The starting design is a 63-residue minibinder that lays a three-stranded sheet against a mostly helical patch of its target, a transcriptional repressor from an unclassified Helicobacter (the sequence may be just one domain). However plausible they look, all structures and binding effects here are computed, not measured.

Target: MIIRRWVVSKAVFTEILKEKKLKITPQRIAILEELEKNGHSSVDDIFNRIKPKVPSVSLATVYKNILTLQSVNILKSVKTPTHKQKYEINIKPHVHLFCKICENLEDFAIDTKEFQEYCRKQSSYHCIEEVSVLLTGICKKCAK

Starting binder: SNYVEKFEGLHAFDTKEELNEKLEEVKELEESGEVRYERVDYDWDDEDEKWFLYVMGRVRRNQ

Computed backbone of the complex, before any changes:
């Protein structure tokens, strides 16, 4: 298991925030670190995980910062059939596998850039900035 | 239960008075039984110089 050190994670996330012209705050760093560690997470899950690290943080502040990070494409929303909205760090192209039985959501590393370019060429758009793919099925555990 | 549709939202206000007016609306909706709030939380944001109100809960299904 590779364990990221606080200094290394902070340097990476501070550069990301700097490039997007956002203030570097403890709550933004904590949000990004938790999402990197735990993957797609809801606002409530993120808040509960960072509260011990940033005791003064409020749920309102966490959600406001998530939306700010999303507005500059550092985070993206994860589309699932469930009611609970989840977020993830906007990283390398991948797709999501959703099990309709246990509702587990897992990442499947796939390069979607060729598909994205194909879609651009077939569309009336000048550019396509993002593609999001959800694969719904039954995981091996739930298949029996 | 009739409270099946989940919602989550964030509201922004320039003044505490505007926030308080919204909080009264939240109270009225809960007292009427239209909404069951699970989270109601607010804070001042120095960066945007605004009050933010986070709400999460469930809405009663119309019959």
């Amino acid at each position: 298991m590779i364990i990221r050190r606080w200094v290394v994670s902070k340097a990476v996330f501070t550069e990301i925030l700097k490039e997007k012209k956002l203030k570097i705050t403890p709550q933004r760093i904590a949000i990004l670190e938790e999402l990197e560690k735990n993957g797609h997470s809801s606002v409530d899950d993120i808040f509960n995980r960072i509260k011990p690290k940033v005791p003064s943080v409020s749920l309102a502040t966490v959600y406001k910062n998530i939306l700010t990070l999303q507005s500059v494409n550092i985070l993206k929303s994860v589309k699932t059939p469930t009611h609970k909205q989840k977020y993830e760090i906007n990283i390398k192209p991948h797709v999501h596998l959703f099990c309709k039985i246990c509702e587990n959501l897992e990442d499947f590393a796939i390069d979607t850039k060729e598909f994205q370019e194909y879609c651009r060429k077939q569309s009336s758009y000048h550019c396509i900035e993002e593609v999001s793919v959800l694969l719904t099925g039954i995981c091996k555990k739930c298949a029996k | 239960s009739n409270y099946v549709e989940k919602f989550e939202g964030l509201h922004a206000f320039d003044t505490k008075e505007e926030l308080n007016e919204k909080l009264e609306e939240v109270k009225e909706l809960e007292e009427s039984g239209e909404v069951r709030y699970e989270r109601v939380d607010y804070d001042w944001d120095d960066e945007d110089e605004k009050w933010f109100l986070y709400v999460m809960g469930r809405v009663r299904r119309n019959q």

On the binder's first strand, Lys6 rests against target His83, Glu8 against target Tyr63, and Leu10 against target Tyr63, Lys64 and Leu67. On the second, Arg39 forms a salt bridge with target Asp44, Asp41 hydrogen-bonds to the backbone of target Leu59 and Ala60, and Asp43 hydrogen-bonds to target Ser58 and Thr61. Binder Asp45, Glu47 and Asp48 all pair with target Lys64, and Glu47 also reaches target Arg28. From the third strand, Phe52 leans on target Lys64, while Tyr54 covers target Val43, Leu59, Ala60 and Tyr63.

Every replacement is in the binder. Each variant is built on, and compared with, the best design so far, called the template.

## Variant 1: Glu17

Glu17→Ala leaves predicted binding about the same. The position lies on the binder's helix, and neither side chain keeps up a contact with the target. The template stays as it is.

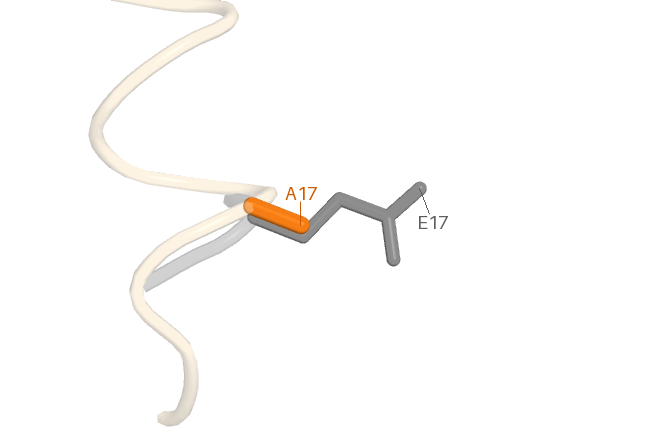
Glu17→Ala, with the old side chain gray and the new one orange; target residues, blue in close-ups, are too distant to appear here. Each close-up shows one of several predicted models, with close polar atoms joined by dashes; the text follows the consensus of the predictions, so the two can differ.

## Variant 2: Phe52

Phe52→Tyr ties with the template in silico and is not kept. Either ring lies against target Lys64, whose long hydrocarbon stem offers a nonpolar surface. The added hydroxyl finds no new partner.

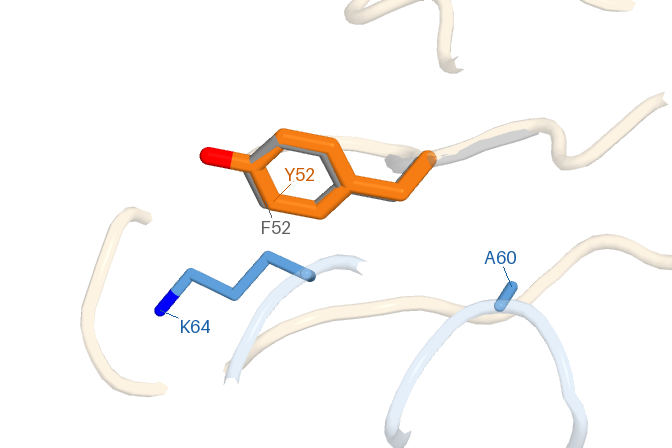
Phe52→Tyr beside target Ala60 and Lys64.

## Variant 3: Glu8, Asp48 and Tyr54

Glu8→Arg, Asp48→Leu and Tyr54→Phe together bring a large predicted loss. The binder can no longer be placed reliably, so its new contacts are unknown. Leucine cannot reproduce the loop's salt bridge from Asp48 to target Lys64, the charge beside target Tyr63 is reversed, and position 54 loses its hydroxyl. Any of these could contribute.

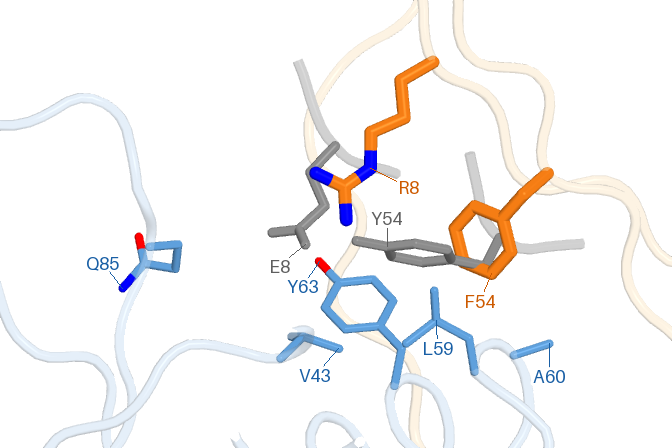
Tyr54→Phe and Glu8→Arg, overlaid on the template's pose, with target Val43, Leu59, Ala60, Tyr63 and Gln85.

## Variant 4: Tyr42, Asp43 and Phe52

With Tyr42→Phe, Asp43→Tyr and Phe52→Ile, predicted binding is far weaker, and no dependable arrangement of the complex emerges. In the template, binder Tyr42 only grazes target Ala60, whereas Asp43 hydrogen-bonds to target Ser58 and Thr61. A bulky ring in that polar site is a reasonable suspect, although the isoleucine may also fit target Lys64 poorly.

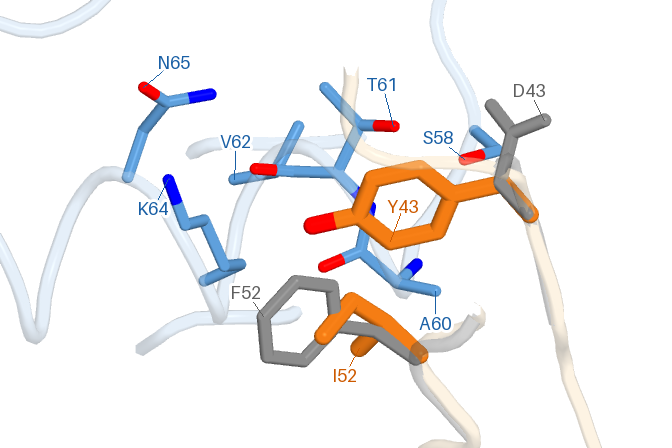
Asp43→Tyr and Phe52→Ile, overlaid on the template's pose, near target Ser58, Ala60, Thr61 and Lys64.

## Variant 5: Glu49

Glu49→Arg makes no real difference by the score and is not carried forward. Although it directly follows the binder's acidic loop, this third-strand position has no lasting contact with the target in either form, which probably explains why a charge reversal is tolerated.

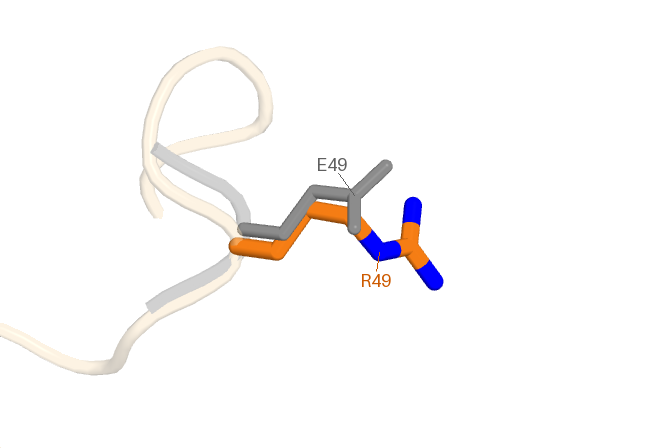
Glu49→Arg, with no target residue near enough to draw.

## Variant 6: Phe52

Phe52→Arg underperforms the template in silico. The arginine still lies along target Lys64, but it brings a positive charge close to that lysine. Repulsion is a likely cause, given that uncharged tyrosine is tolerated here. Binder Leu10 also shifts, leaving target Leu67 and meeting target Ala60.

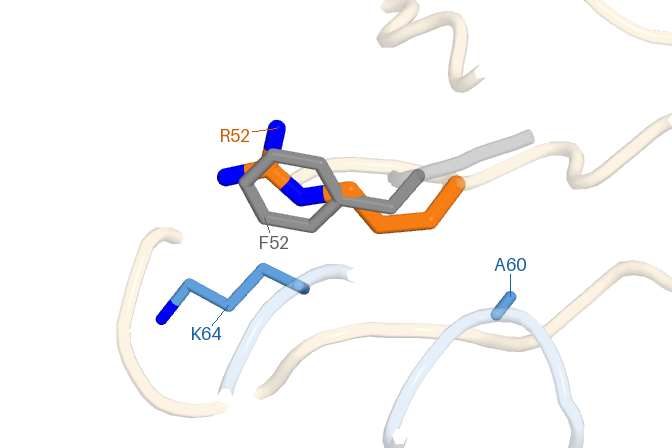
Phe52→Arg beside target Ala60 and Lys64.

## Variant 7: Leu10, Phe52 and Tyr54

Combining Leu10→Asn, Phe52→Leu and Tyr54→Met is expected to reduce affinity. Asn10 keeps target Tyr63 but gives up target Lys64 and Leu67, Met54 misses target Val43, and binder Glu8 slips off Tyr63. Leu52 holds on to target Lys64 and adds target Ala60. Thinner nonpolar coverage overall may explain the loss, but no single replacement is isolated.

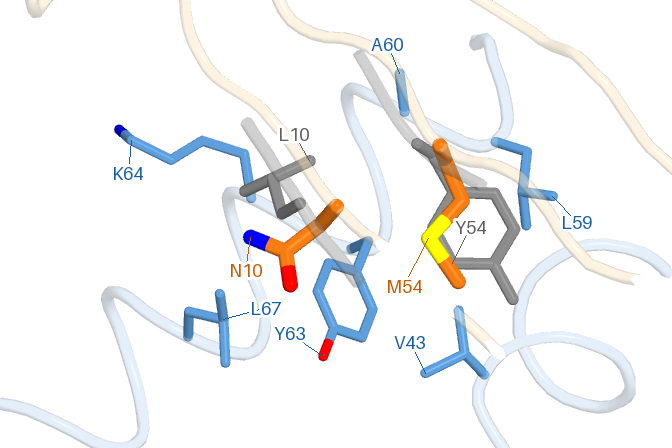
Tyr54→Met and Leu10→Asn with target Val43, Leu59, Ala60, Tyr63, Lys64 and Leu67.

## Variant 8: Glu8

Glu8→Ala gives a predicted loss. Glutamate reaches from the first strand to lie against target Tyr63, while alanine makes no stable contact. This suggests that a charged residue can be useful for the surface its side chain supplies, even without a salt bridge.

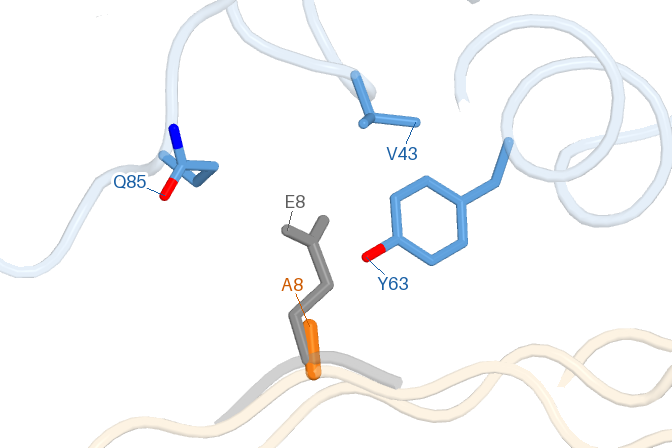
Glu8→Ala with target Val43, Tyr63 and Gln85.

## Variant 9: Lys6

Lys6→Ala outperforms the template in silico. Both residues touch target His83, so the contacts alone do not explain the gain. One possibility is that a positive charge is unwelcome near this target loop, which also carries Lys84. Ala6 becomes part of the template.

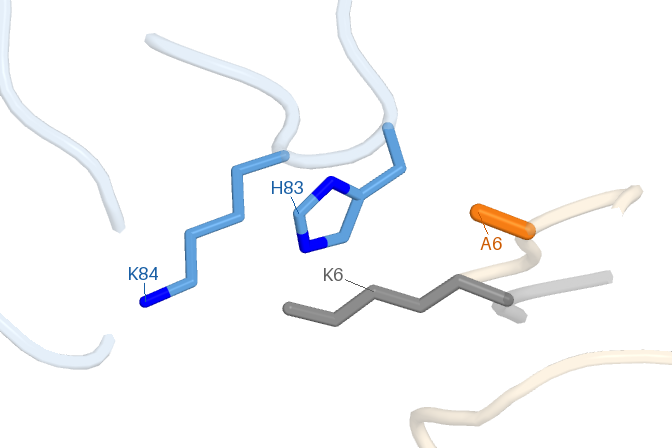
Lys6→Ala next to target His83 and Lys84.

## Variant 10: Glu8

Glu8→Ala, now made alongside Ala6, is inferior by the score. The contact with target Tyr63 disappears just as before. Seeing this in both backgrounds strengthens the case that the longer side chain matters, and Glu8 stays.

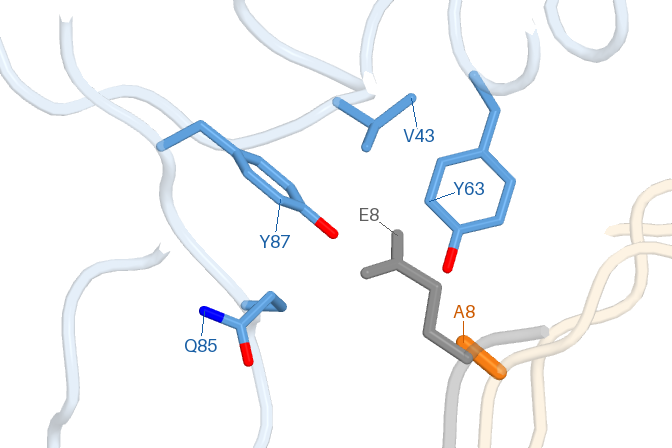
Glu8→Ala with target Val43, Tyr63, Gln85 and Tyr87.

## Variant 11: Ala6

Ala6→Met is expected to leave affinity essentially unchanged. Methionine contacts target Lys84 in place of target His83. Since a small and a long uncharged residue do about equally well, the earlier gain seems more likely to come from removing lysine's charge than its bulk. The template keeps Ala6.

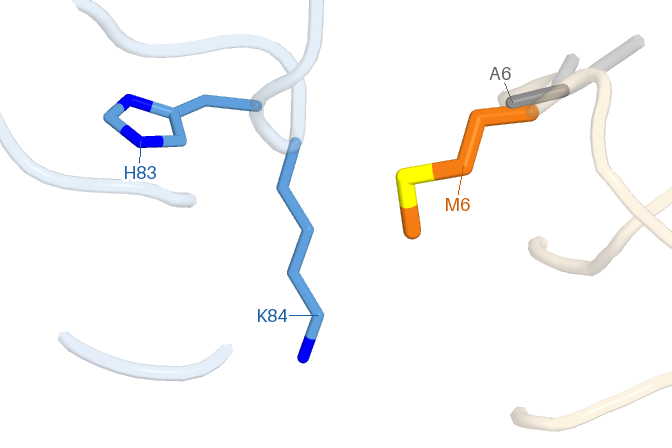
Ala6→Met next to target His83 and Lys84.

## Variant 12: Met56

Met56→Arg produces a predicted gain. Methionine on the third strand only brushes target Asp44, whereas arginine forms a salt bridge with it, joining binder Arg39 at the same carboxylate. Turning a marginal contact into a charge pair is the likely benefit. Arg56 is carried forward with Ala6.

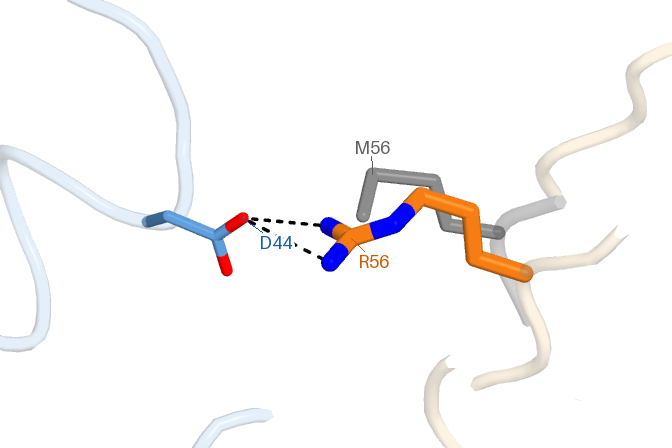
Met56→Arg facing target Asp44.

## Variant 13: Glu8, Leu10 and Asp43

The variant carrying Glu8→Asp, Leu10→Tyr and Asp43→Ser underperforms by a wide margin in silico. Its position on the target is uncertain, leaving only the old contacts to reason from. Shorter side chains at 8 and 43 may engage target Tyr63, Ser58 and Thr61 less well, and tyrosine may crowd the spot where Leu10 fits.

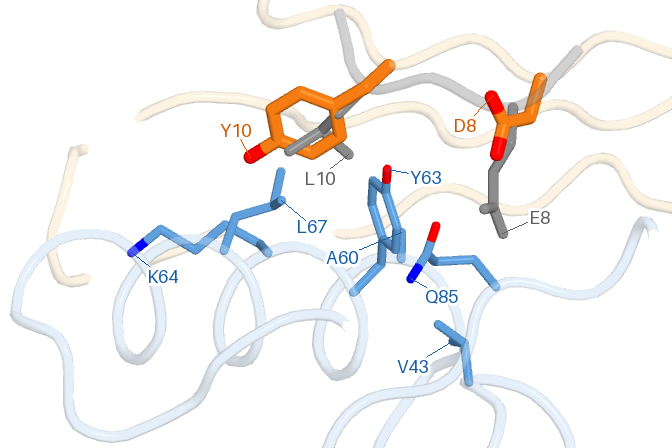
Leu10→Tyr and Glu8→Asp with target Val43, Ala60, Tyr63, Lys64, Leu67 and Gln85.

## Variant 14: Glu30

Glu30→Tyr comes out level with the template by the score and is not adopted. Neither residue at this helix position engages the target consistently, so the aromatic ring adds nothing evident to the interface.

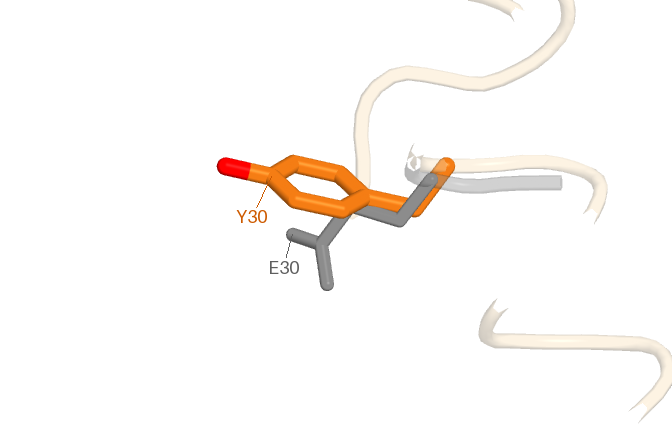
Glu30→Tyr, with no target residue within drawing range.

## Variant 15: Glu8, Asp41 and Asp43

Glu8→Arg, Asp41→Asn and Asp43→Ser are together expected to reduce affinity sharply. Yet much survives: Arg8 touches target Tyr63, Asn41 hydrogen-bonds to the backbone of target Leu59 and Ala60, and Ser43 bonds to target Ser58 and Thr61. Packing thins between position 41 and Ala60, position 43 and Ser58, and binder Asp45 and target Lys64.

Charge may matter too. Target Leu59 to Thr61 begin a helix, where exposed backbone NH groups generally favor carboxylates over neutral acceptors. The simultaneous charge reversal at position 8 leaves that explanation unproven.

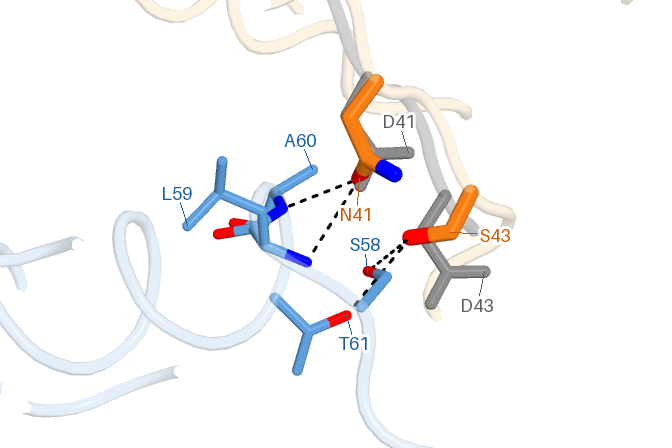
Asp41→Asn and Asp43→Ser against target Ser58, Leu59, Ala60 and Thr61.

## Variant 16: Gly9, Glu47 and Asp48

After Gly9→Asn, Glu47→Asp and Asp48→Trp, predicted binding is much weaker, and the binder has no well-defined placement. Gly9 has little contact with target Tyr63 to lose, but the loop acids supply salt bridges to target Arg28 and Lys64. Shortening one and swapping the other for a large neutral ring plausibly disrupts that network.

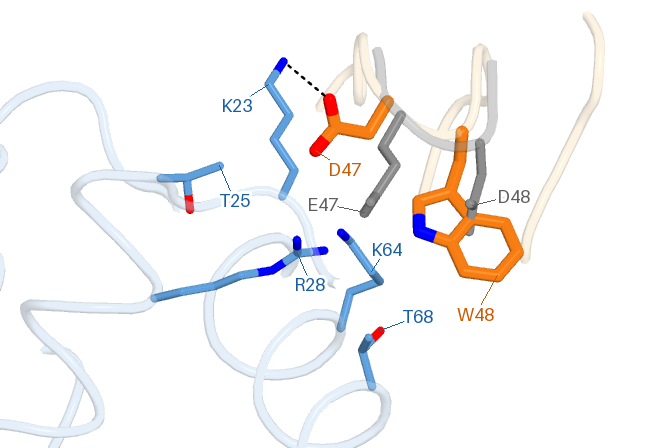
Glu47→Asp and Asp48→Trp with target Lys23, Thr25, Arg28, Lys64 and Thr68.

## Variant 17: Asp43

Asp43→Arg alone causes a large predicted loss. Arginine still lies against target Ser58 and finds the backbone of target Ser56, but the hydrogen bonds to Ser58 and Thr61 are gone. Binder Asp45 also loses its packing against target Lys64. The site appears to suit a short acid far better than a long, positive hydrogen-bond donor.

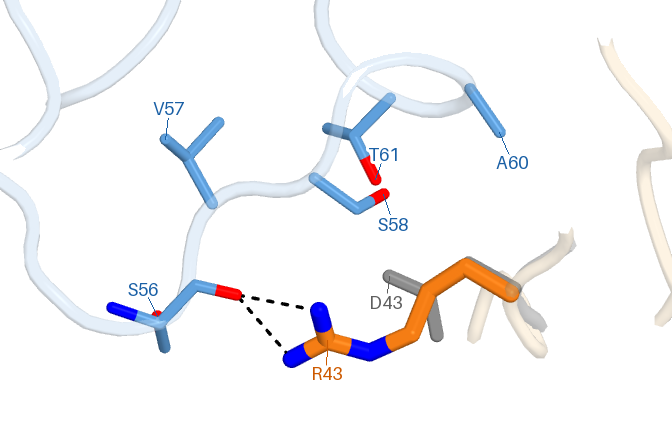
Asp43→Arg with target Ser56, Val57, Ser58, Ala60 and Thr61.

## Variant 18: Gly9, Ala12 and Phe52

Gly9→Val, Ala12→Lys and Phe52→Leu yield a variant that is superior by the score. Val9, like glycine, only skims target Tyr63, and Lys12 gains a glancing contact with target Lys64. Leu52 keeps Lys64 and adds target Ala60.

Leucine may fit more snugly, and valine generally favors a strand more than glycine does. Neither can be credited individually, especially as Leu52 also appears in the predicted loss of variant 7. All three replacements enter the template.

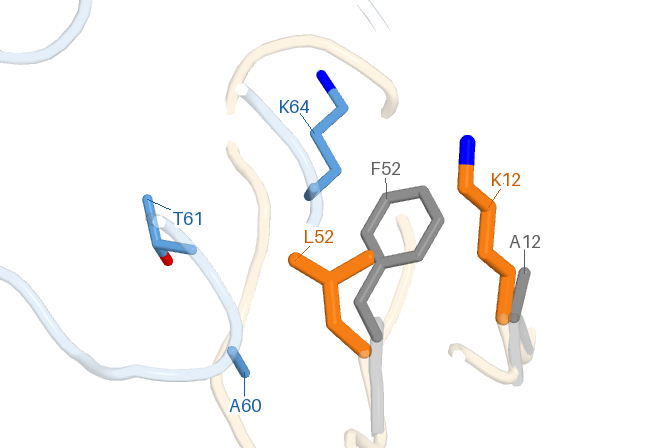
Phe52→Leu and Ala12→Lys with target Ala60, Thr61 and Lys64.

## Variant 19: Arg39, Asp41 and Tyr54

With Arg39→Asn, Asp41→Asn and Tyr54→Phe, the design is far inferior by the score. Asn39 loses the salt bridge to target Asp44 and hardly reaches target Leu59. Asn41 retains its backbone hydrogen bonds but not its packing against target Ala60. Phe54 preserves the tyrosine's contacts, while binder Glu8 leaves target Tyr63. The missing charges at 39 and 41 are plausible causes, though the replacements cannot be separated.

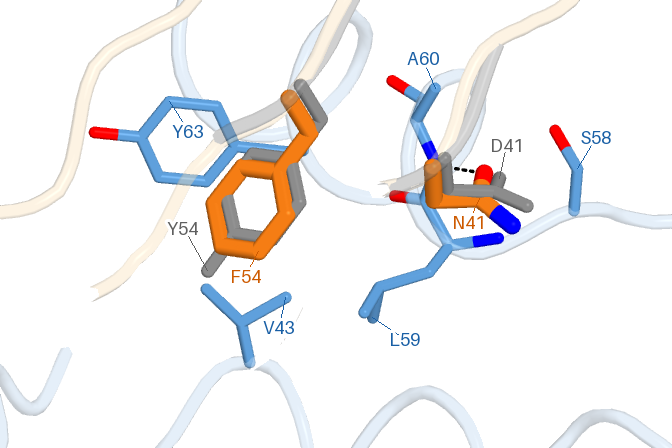
Tyr54→Phe and Asp41→Asn with target Val43, Ser58, Leu59, Ala60 and Tyr63.

## The resulting design and what the target favors

The best design is variant 18, which carries Lys6→Ala, Gly9→Val, Ala12→Lys, Phe52→Leu and Met56→Arg. It far outperforms the starting design in silico, and its interface is modelled with confidence.

Final binder: SNYVEAFEVLHKFDTKEELNEKLEEVKELEESGEVRYERVDYDWDDEDEKWLLYVRGRVRRNQ

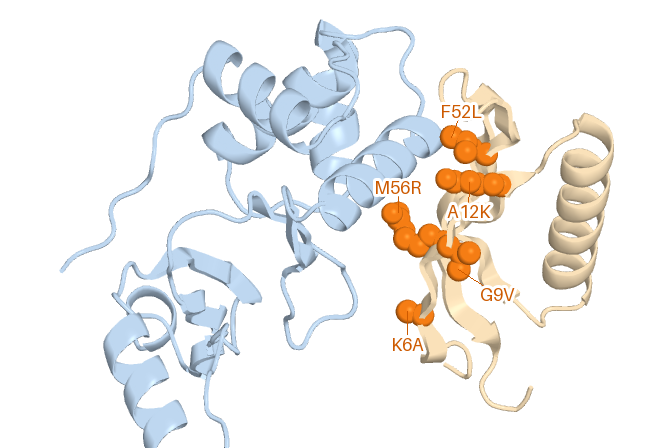
The final complex, with the target pale blue, the binder pale orange and side chains that differ from the start shown as orange spheres.

The predictions favor short acids at binder positions 41 and 43, facing the start of the target helix from Ser58 to Thr61. The evidence is most direct for Asp43, since Asp41 changes only in combinations. They also favor matching charges on either side: arginines at 39 and 56 for target Asp44, and acids at 45, 47 and 48 around target Lys64 and Arg28. Of these, only Arg56 is tested alone.

Between those charged sites, the favored binder covers target Leu59, Ala60, Tyr63, Leu67 and the stem of Lys64. It does so with Leu10, Tyr54, a glutamate at 8 that reaches target Tyr63, and an uncharged leucine or aromatic residue at 52. Position 6 does better uncharged, as alanine or methionine, while the replacements at 17, 30 and 49, which lack steady target contacts, make little difference.

The predictions argue against arginine at 43 or 52, alanine at 8, and combinations that strip charges from the second strand or the acidic loop, even when the hydrogen bonds appear to survive.